# Editing a minibinder against a STAS domain-containing protein

Our target is a STAS domain-containing protein.

Target sequence: MTTKLAVRNPGVLELIGNVDRDTVPELWKNIQSVNFDLPEMELALDKVKRFDSAGLVMLIHLLEHAKNRKCHIMLSFVPDELKILFQLYNVESVIEKHI

Starting binder: SKEDKKDKKLLEKLIKEGKEIAKKIIKLILERWKNEDPKDKKAADKLAKQLDKATKVLIKAKKAKNDPKELKKAIKKLMKLINKARMGLREFKQ

Co-folded model of the target and the binder:
Amino acid sequence: MTTKLAVRNPGVLELIGNVDRDTVPELWKNIQSVNFDLPEMELALDKVKRFDSAGLVMLIHLLEHAKNRKCHIMLSFVPDELKILFQLYNVESVIEKHI
Amino acid sequence: SKEDKKDKKLLEKLIKEGKEIAKKIIKLILERWKNEDPKDKKAADKLAKQLDKATKVLIKAKKAKNDPKELKKAIKKLMKLINKARMGLREFKQ
Repeated sequence: MTTKLAVRNPGVLELIGNVDRDTVPELWKNIQSVNFDLPEMELALDKVKRFDSAGLVMLIHLLEHAKNRKCHIMLSFVPDELKILFQLYNVESVIEKHI
Repeated sequence: SKEDKKDKKLLEKLIKEGKEIAKKIIKLILERWKNEDPKDKKAADKLAKQLDKATKVLIKAKKAKNDPKELKKAIKKLMKLINKARMGLREFKQ
């Protein structure tokens, strides 16, 4: 399975595959080439197979990257394991605006 | 018990310390990912491995907070993690 950030629909992005230590460096390059030119977009996580702490780091930077381009990302289908990581690293207050 | 209460307080302190170390590791990973150098990619991979280990230990430690049988074990693991992470972080500080 190829890990990628893709356009699912107009205004809706999706992460697909393993979002982990092994895949994030390439995924990060892919993210930087995606257009965040809408004031609000959805990022669907229902096709993510695995999320680890490196995936969390990448996700936080994706949200900030979009914010710097005046694009507010709303997360959907957030897996429970990712919610645990949000709570663990005290990022609930930042992430709360995106759920 | 009094000993359980003392251990729980120590565990809470160590969890906080572990989270701060993990946040530093997160920052270093992101700095390394920006570079195209293979050495930086290798360094980021090593840091990501450390972060994954830290995350697993921290999750278990949070669960152990309410389990008296697991308190001492979680304290030991977290102390080991913190010491090892601090030694590793010295290699990446400027």

Every structure and outcome here is computed; none has been measured.

## p.Lys49Tyr/p.Leu58Tyr

After p.Lys49Tyr/p.Leu58Tyr, the interface is predicted to be less stable than at the start. On the binder's second helix, Lys49 originally rests against target Arg21, and Leu58 against target Leu88. The mutant cannot be placed reliably, so we cannot tell which tyrosine is responsible. We keep the starting design.

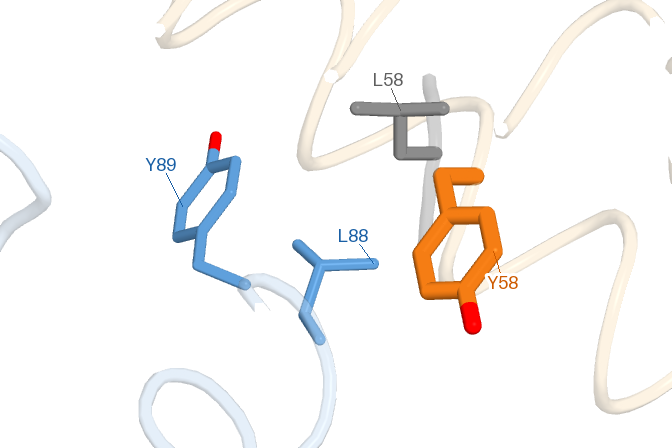
The p.Leu58Tyr edit, overlaid on the earlier pose, with the old side chain gray, the new one orange, and target Leu88 and Tyr89 blue. Only one of the repeated predictions is pictured each time, with dashes for its possible hydrogen bonds; some don't hold up in repeat predictions, and the text doesn't count them.

## p.Leu51Ala

The p.Leu51Ala edit is predicted to reduce affinity. Binder Leu51, on the second helix, lies against target Ser53 and Tyr89. The mutant has no dependable pose, but alanine is probably too short to fill that space. Leucine stays.

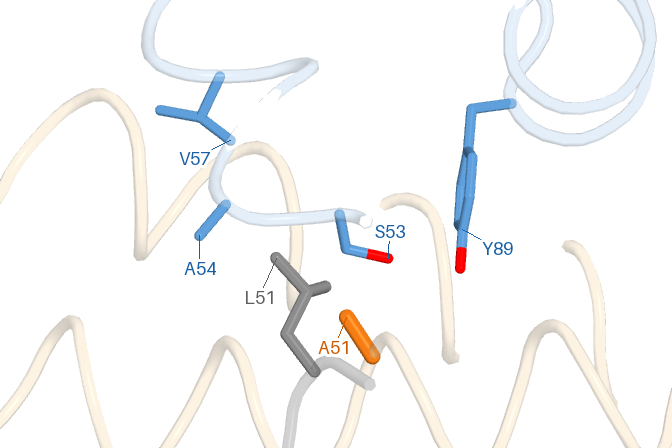
The p.Leu51Ala edit beside target Ser53, Ala54, Val57 and Tyr89.

## p.Lys19Gln/p.Lys34Phe

With p.Lys19Gln/p.Lys34Phe, predicted binding goes up sharply. On the binder's first helix, Lys19 leans on target Leu88, whereas Gln19 hydrogen-bonds to that residue's backbone. In the binder's loop, Lys34 has no lasting partner, but Phe34 settles against target Trp28, Met58 and His61, a largely nonpolar patch that should suit an aromatic ring.

Elsewhere, binder Trp33 trades target Met58 for Arg21, and binder Leu58 reaches target Tyr89. We cannot divide the credit between the edits, and both enter the running best.

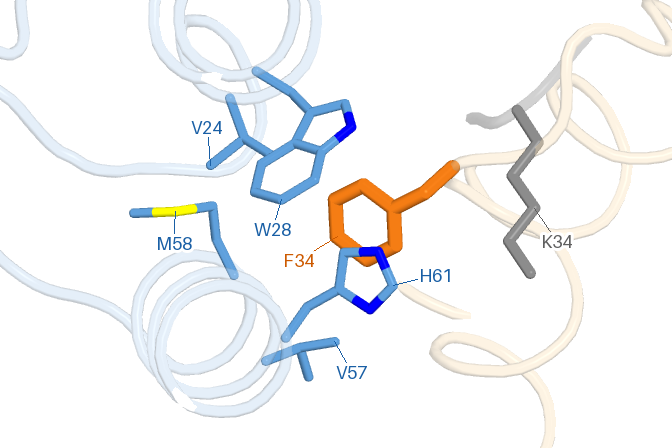
The p.Lys34Phe edit among target Val24, Trp28, Val57, Met58 and His61.

## p.Ile29Gln

Carrying p.Ile29Gln, the binder is expected to bind far worse than the running best. Its Ile29, on the first helix, meets target Val57. No trustworthy pose emerges for the mutant, though a polar amide is plausibly a poor partner for valine. We keep isoleucine.

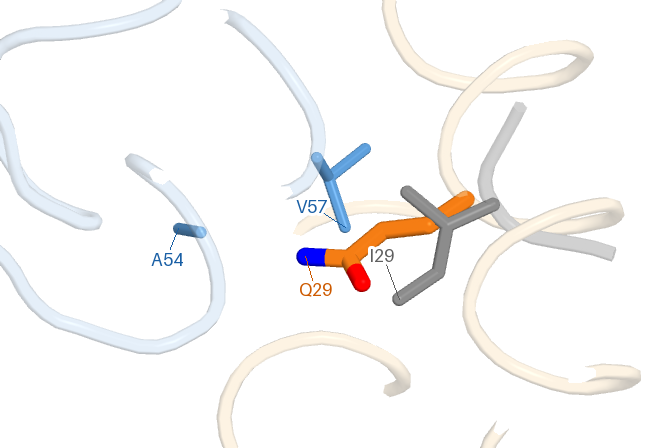
The p.Ile29Gln edit near target Ala54 and Val57.

## p.Lys23Glu/p.Phe34Tyr

The binding prediction for p.Lys23Glu/p.Phe34Tyr is a large loss. Lys23, on the binder's first helix, lies along target Tyr89, while Glu23 only grazes Tyr89 and Asn90. Binder Tyr34 holds none of phenylalanine's contacts with target Trp28, Met58 and His61. The added hydroxyl may be hard to bury, or glutamate may cover the target's ring poorly; this mutant cannot separate those ideas. We keep neither edit.

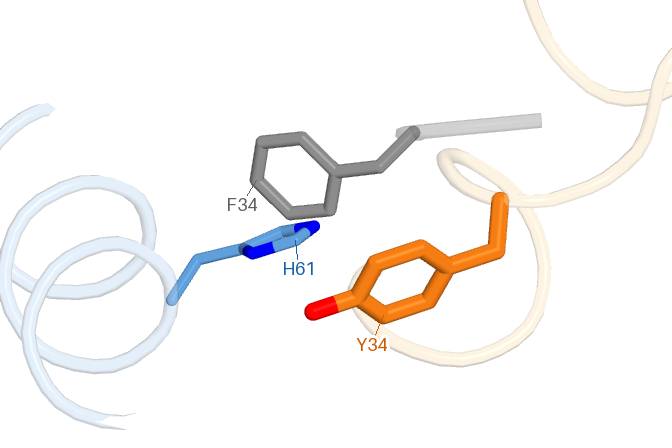
The p.Phe34Tyr edit near target His61, with the old binder overlaid on the new pose.

## p.Lys49Tyr

Computed affinity after p.Lys49Tyr stands above that of the running best. Old and new side chains both touch target Arg21, but tyrosine removes a positive charge beside the arginine and offers it an aromatic face, which may explain the gain. Binder Gln19 also settles against target Leu88, while binder Trp33 leaves target Arg21.

We carry Tyr49 forward. Suspicion for our first mutant now falls on p.Leu58Tyr, although the background has changed since then.

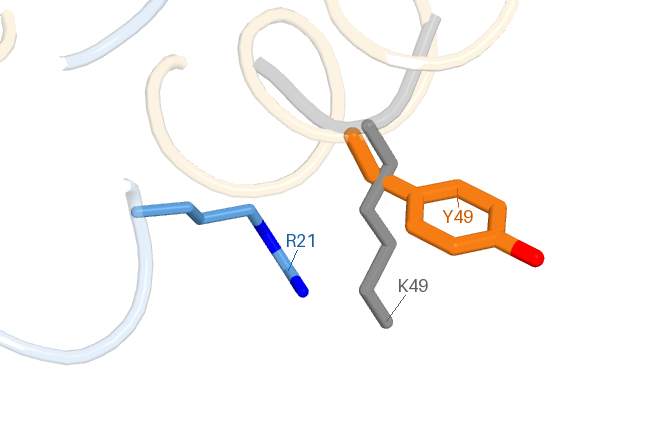
The p.Lys49Tyr edit beside target Arg21.

## p.Ile29Gln, with Tyr49 present

After p.Ile29Gln on this new background, the modelled interface is far less stable. This time we have a pose, and Gln29 still touches target Val57. However, binder Asp45 loses its salt bridge to target Arg21, and binder Thr55 and Leu58 lose their packing against target Ser53 and Tyr89, respectively. Glutamine may change how the whole binder sits. We discard it.

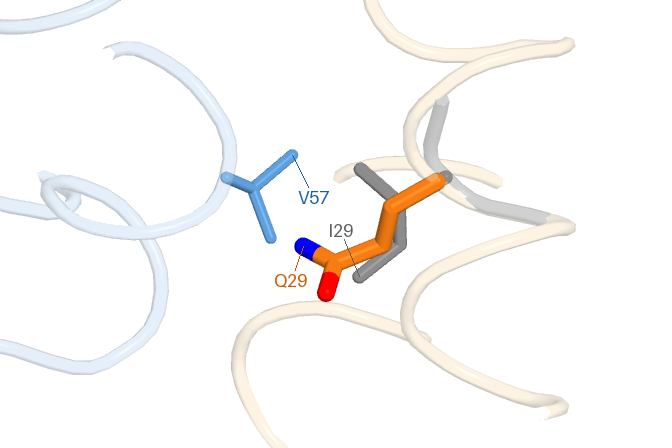
The p.Ile29Gln edit beside target Val57.

## p.Thr55Val

The p.Thr55Val edit greatly reduces predicted affinity. Thr55, on the binder's second helix, touches target Ser53 and hydrogen-bonds to target Tyr89. Valine has nearly the same shape but no hydroxyl, so the missing bond is the likely cause, though we have no reliable pose to check. Threonine stays.

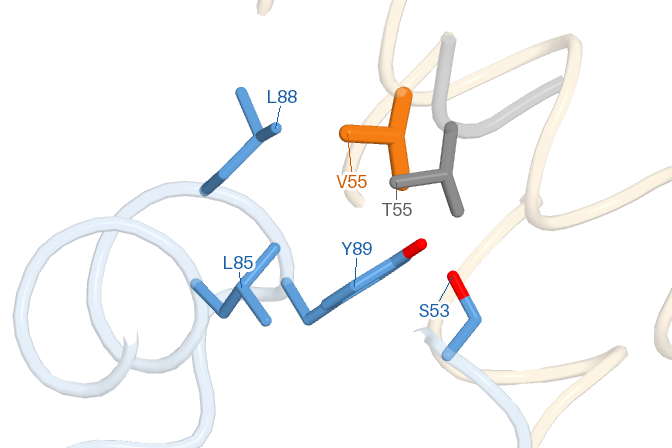
The p.Thr55Val edit among target Ser53, Leu85, Leu88 and Tyr89.

## p.Ile29Gln/p.Ala48Glu

With p.Ile29Gln/p.Ala48Glu, predicted binding goes down steeply. In the running best, Ile29 meets target Val57, and Ala48, on the second helix, meets target Arg21. The mutant's placement is uncertain. Since Gln29 is already costly alone, we learn little about Glu48, and we drop both.

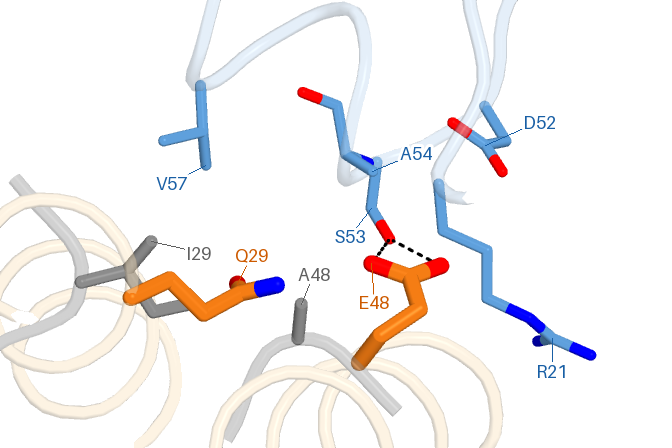
The p.Ile29Gln/p.Ala48Glu edits with target Arg21, Asp52, Ser53, Ala54 and Val57.

## p.Ala48Glu/p.Leu58Ile

Carrying p.Ala48Glu/p.Leu58Ile, the binder is predicted to bind much worse than the running best. Yet Glu48 adds a salt bridge to target Arg21 and hydrogen bonds to target Ser53 and the Ala54 backbone. It also approaches the negatively charged target Asp52. Meanwhile, binder Ile58 keeps leucine's contact with target Leu88 but loses Tyr89.

Repulsion, the cost of burying a charge, or poorer packing could each outweigh the new bonds. Neither edit is kept.

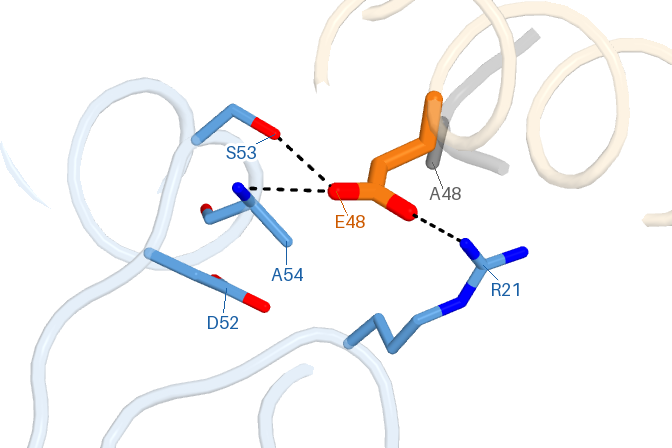
The p.Ala48Glu edit among target Arg21, Asp52, Ser53 and Ala54.

## p.Ala48Gly

The computed binding call for p.Ala48Gly is a large loss. Without alanine's methyl group against target Arg21, glycine merely brushes Arg21 and Ser53. Binder Asp45 and Tyr49 also lose that arginine, although binder Asp52 gains a salt bridge to it and a hydrogen bond to target Ser53. Alanine probably supports both the local packing and the helix, and we retain it.

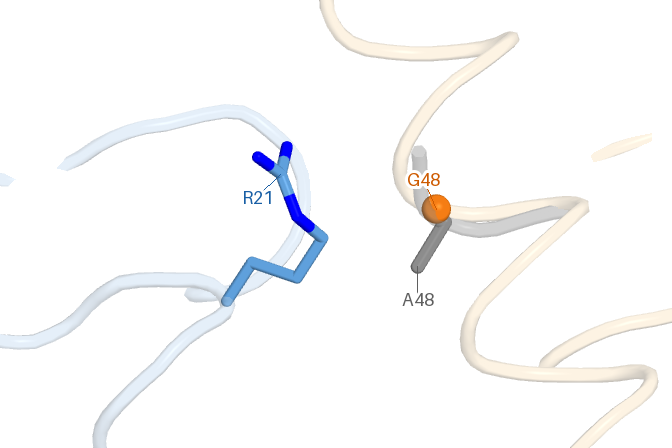
The p.Ala48Gly edit beside target Arg21.

## p.Ile29Tyr

Predicted affinity after p.Ile29Tyr stands far below that of the running best. Tyrosine keeps target Val57 and adds Ala54, but binder Trp33 loses that same alanine. Binder Lys23 and Leu30 also part from target Tyr89 and Ile60, respectively. The ring may crowd its neighbours. Taken with glutamine, this suggests a site for a compact, nonpolar side chain, and Ile29 stays.

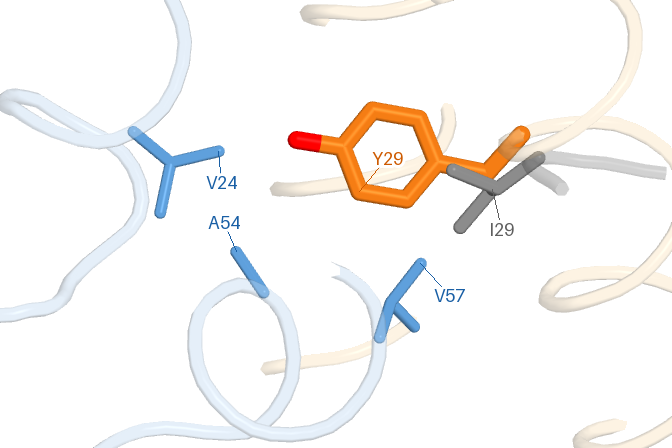
The p.Ile29Tyr edit near target Val24, Ala54 and Val57.

## p.Trp33Phe

After p.Trp33Phe, the interface is expected to be much less stable. In the binder's loop, Trp33 spans target Val24, Pro25 and Ala54; phenylalanine keeps Val24 and Pro25 but misses Ala54. Binder Lys23, Leu30 and Thr55 lose contacts too, so the larger ring may help seat both helices. We keep tryptophan.

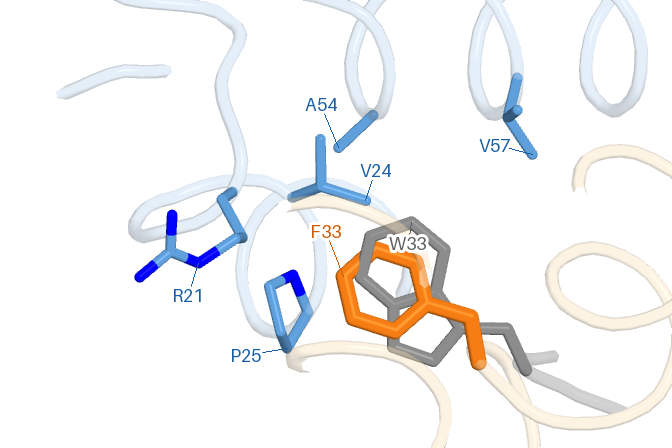
The p.Trp33Phe edit among target Arg21, Val24, Pro25, Ala54 and Val57.

## p.Trp33Phe/p.Asp45Glu

The p.Trp33Phe/p.Asp45Glu pair strongly reduces modelled affinity. Phe33 again misses target Ala54. On the binder's second helix, Glu45 keeps aspartate's charge but loses its salt bridge to target Arg21 and finds no stable replacement. Because Phe33 is damaging alone, we cannot judge glutamate's share. Both are dropped.

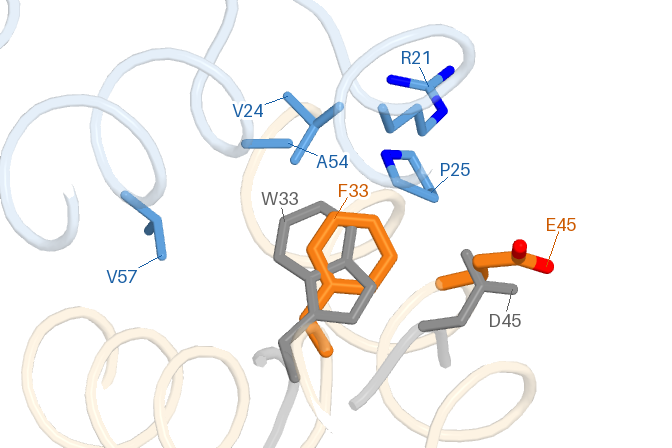
The p.Trp33Phe/p.Asp45Glu edits with target Arg21, Val24, Pro25, Ala54 and Val57.

## p.Phe34Asp

With p.Phe34Asp, computed binding goes down a long way. In the running best, Phe34 nestles among target Val24, Trp28, Val57, Met58 and His61. Aspartate replaces that packing with hydrogen bonds to Trp28 and His61, and binder Trp33 shifts from target Pro25 and Ala54 toward Trp28. Polar bonds apparently cannot make up for the lost ring, so Phe34 stays.

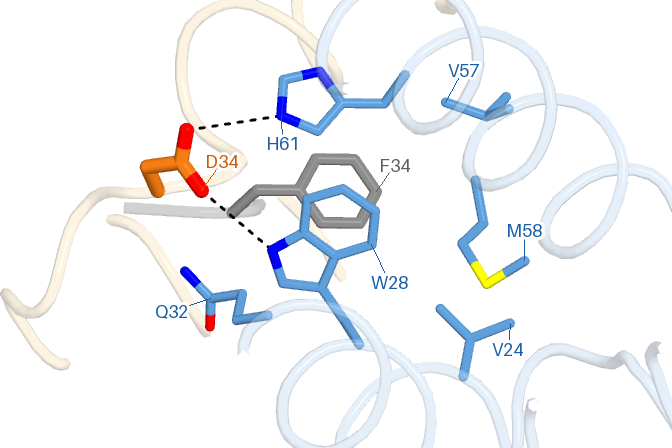
The p.Phe34Asp edit among target Val24, Trp28, Gln32, Val57, Met58 and His61.

## p.Ile59Phe

Carrying p.Ile59Phe, the binder is predicted to bind far more weakly than the running best. Its Ile59, on the second helix, rests on target Ile84, whereas phenylalanine only skims Ile84 and Leu88. Farther away, binder Phe34 loses target Val57 and Met58, and binder Lys23 loses target Tyr89. The bulkier ring may tilt the binder, and we leave it out.

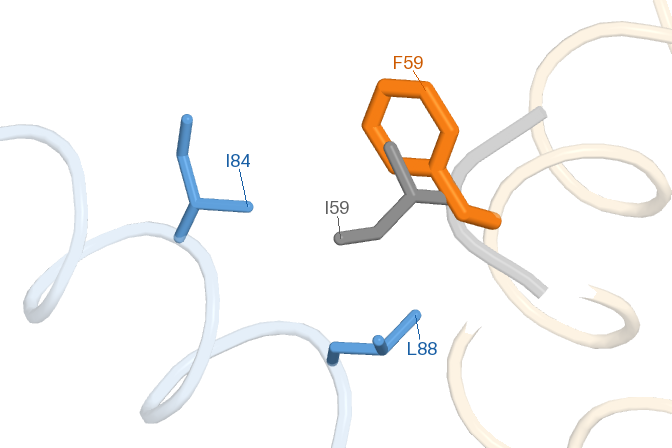
The p.Ile59Phe edit beside target Ile84 and Leu88.

## p.Lys19Gln/p.Lys34Phe/p.Lys49Tyr

Our best design overall carries p.Lys19Gln/p.Lys34Phe/p.Lys49Tyr. It is predicted to bind far better than the start, with a confidently modelled interface.

Final sequence: SKEDKKDKKLLEKLIKEGQEIAKKIIKLILERWFNEDPKDKKAADKLAYQLDKATKVLIKAKKAKNDPKELKKAIKKLMKLINKARMGLREFKQ

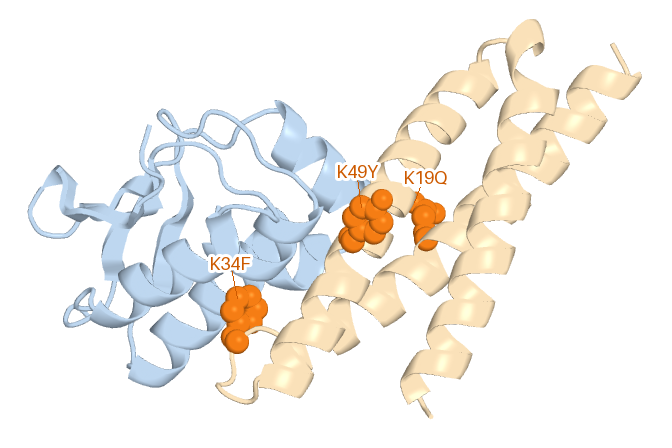
The final complex, with the target pale blue, the binder pale orange and the changed side chains as orange spheres.

So what does this target want? In the binder's loop, the predictions favor tryptophan at 33, over target Val24, Pro25 and Ala54, and phenylalanine at 34, against the patch around target Trp28. On the helices, they favor aliphatic side chains: Ile29 against target Val57, Leu51 and probably Leu58 against target Tyr89, and Ile59 against target Ile84.

Around target Arg21, the favored binder offers a small Ala48, an aromatic Tyr49 and a salt bridge from Asp45. Its Thr55 supplies a hydroxyl for target Tyr89, and its Gln19 bonds to the backbone of target Leu88, though positions 19 and 45 are never tested alone.

The predictions argue against polar replacements at binder positions 29 and 34, bulky rings at 29 and 59, smaller side chains at 33, 48 and 51, and removing the hydroxyl at 55. They favor preserving close nonpolar packing over trading it for new hydrogen bonds or salt bridges.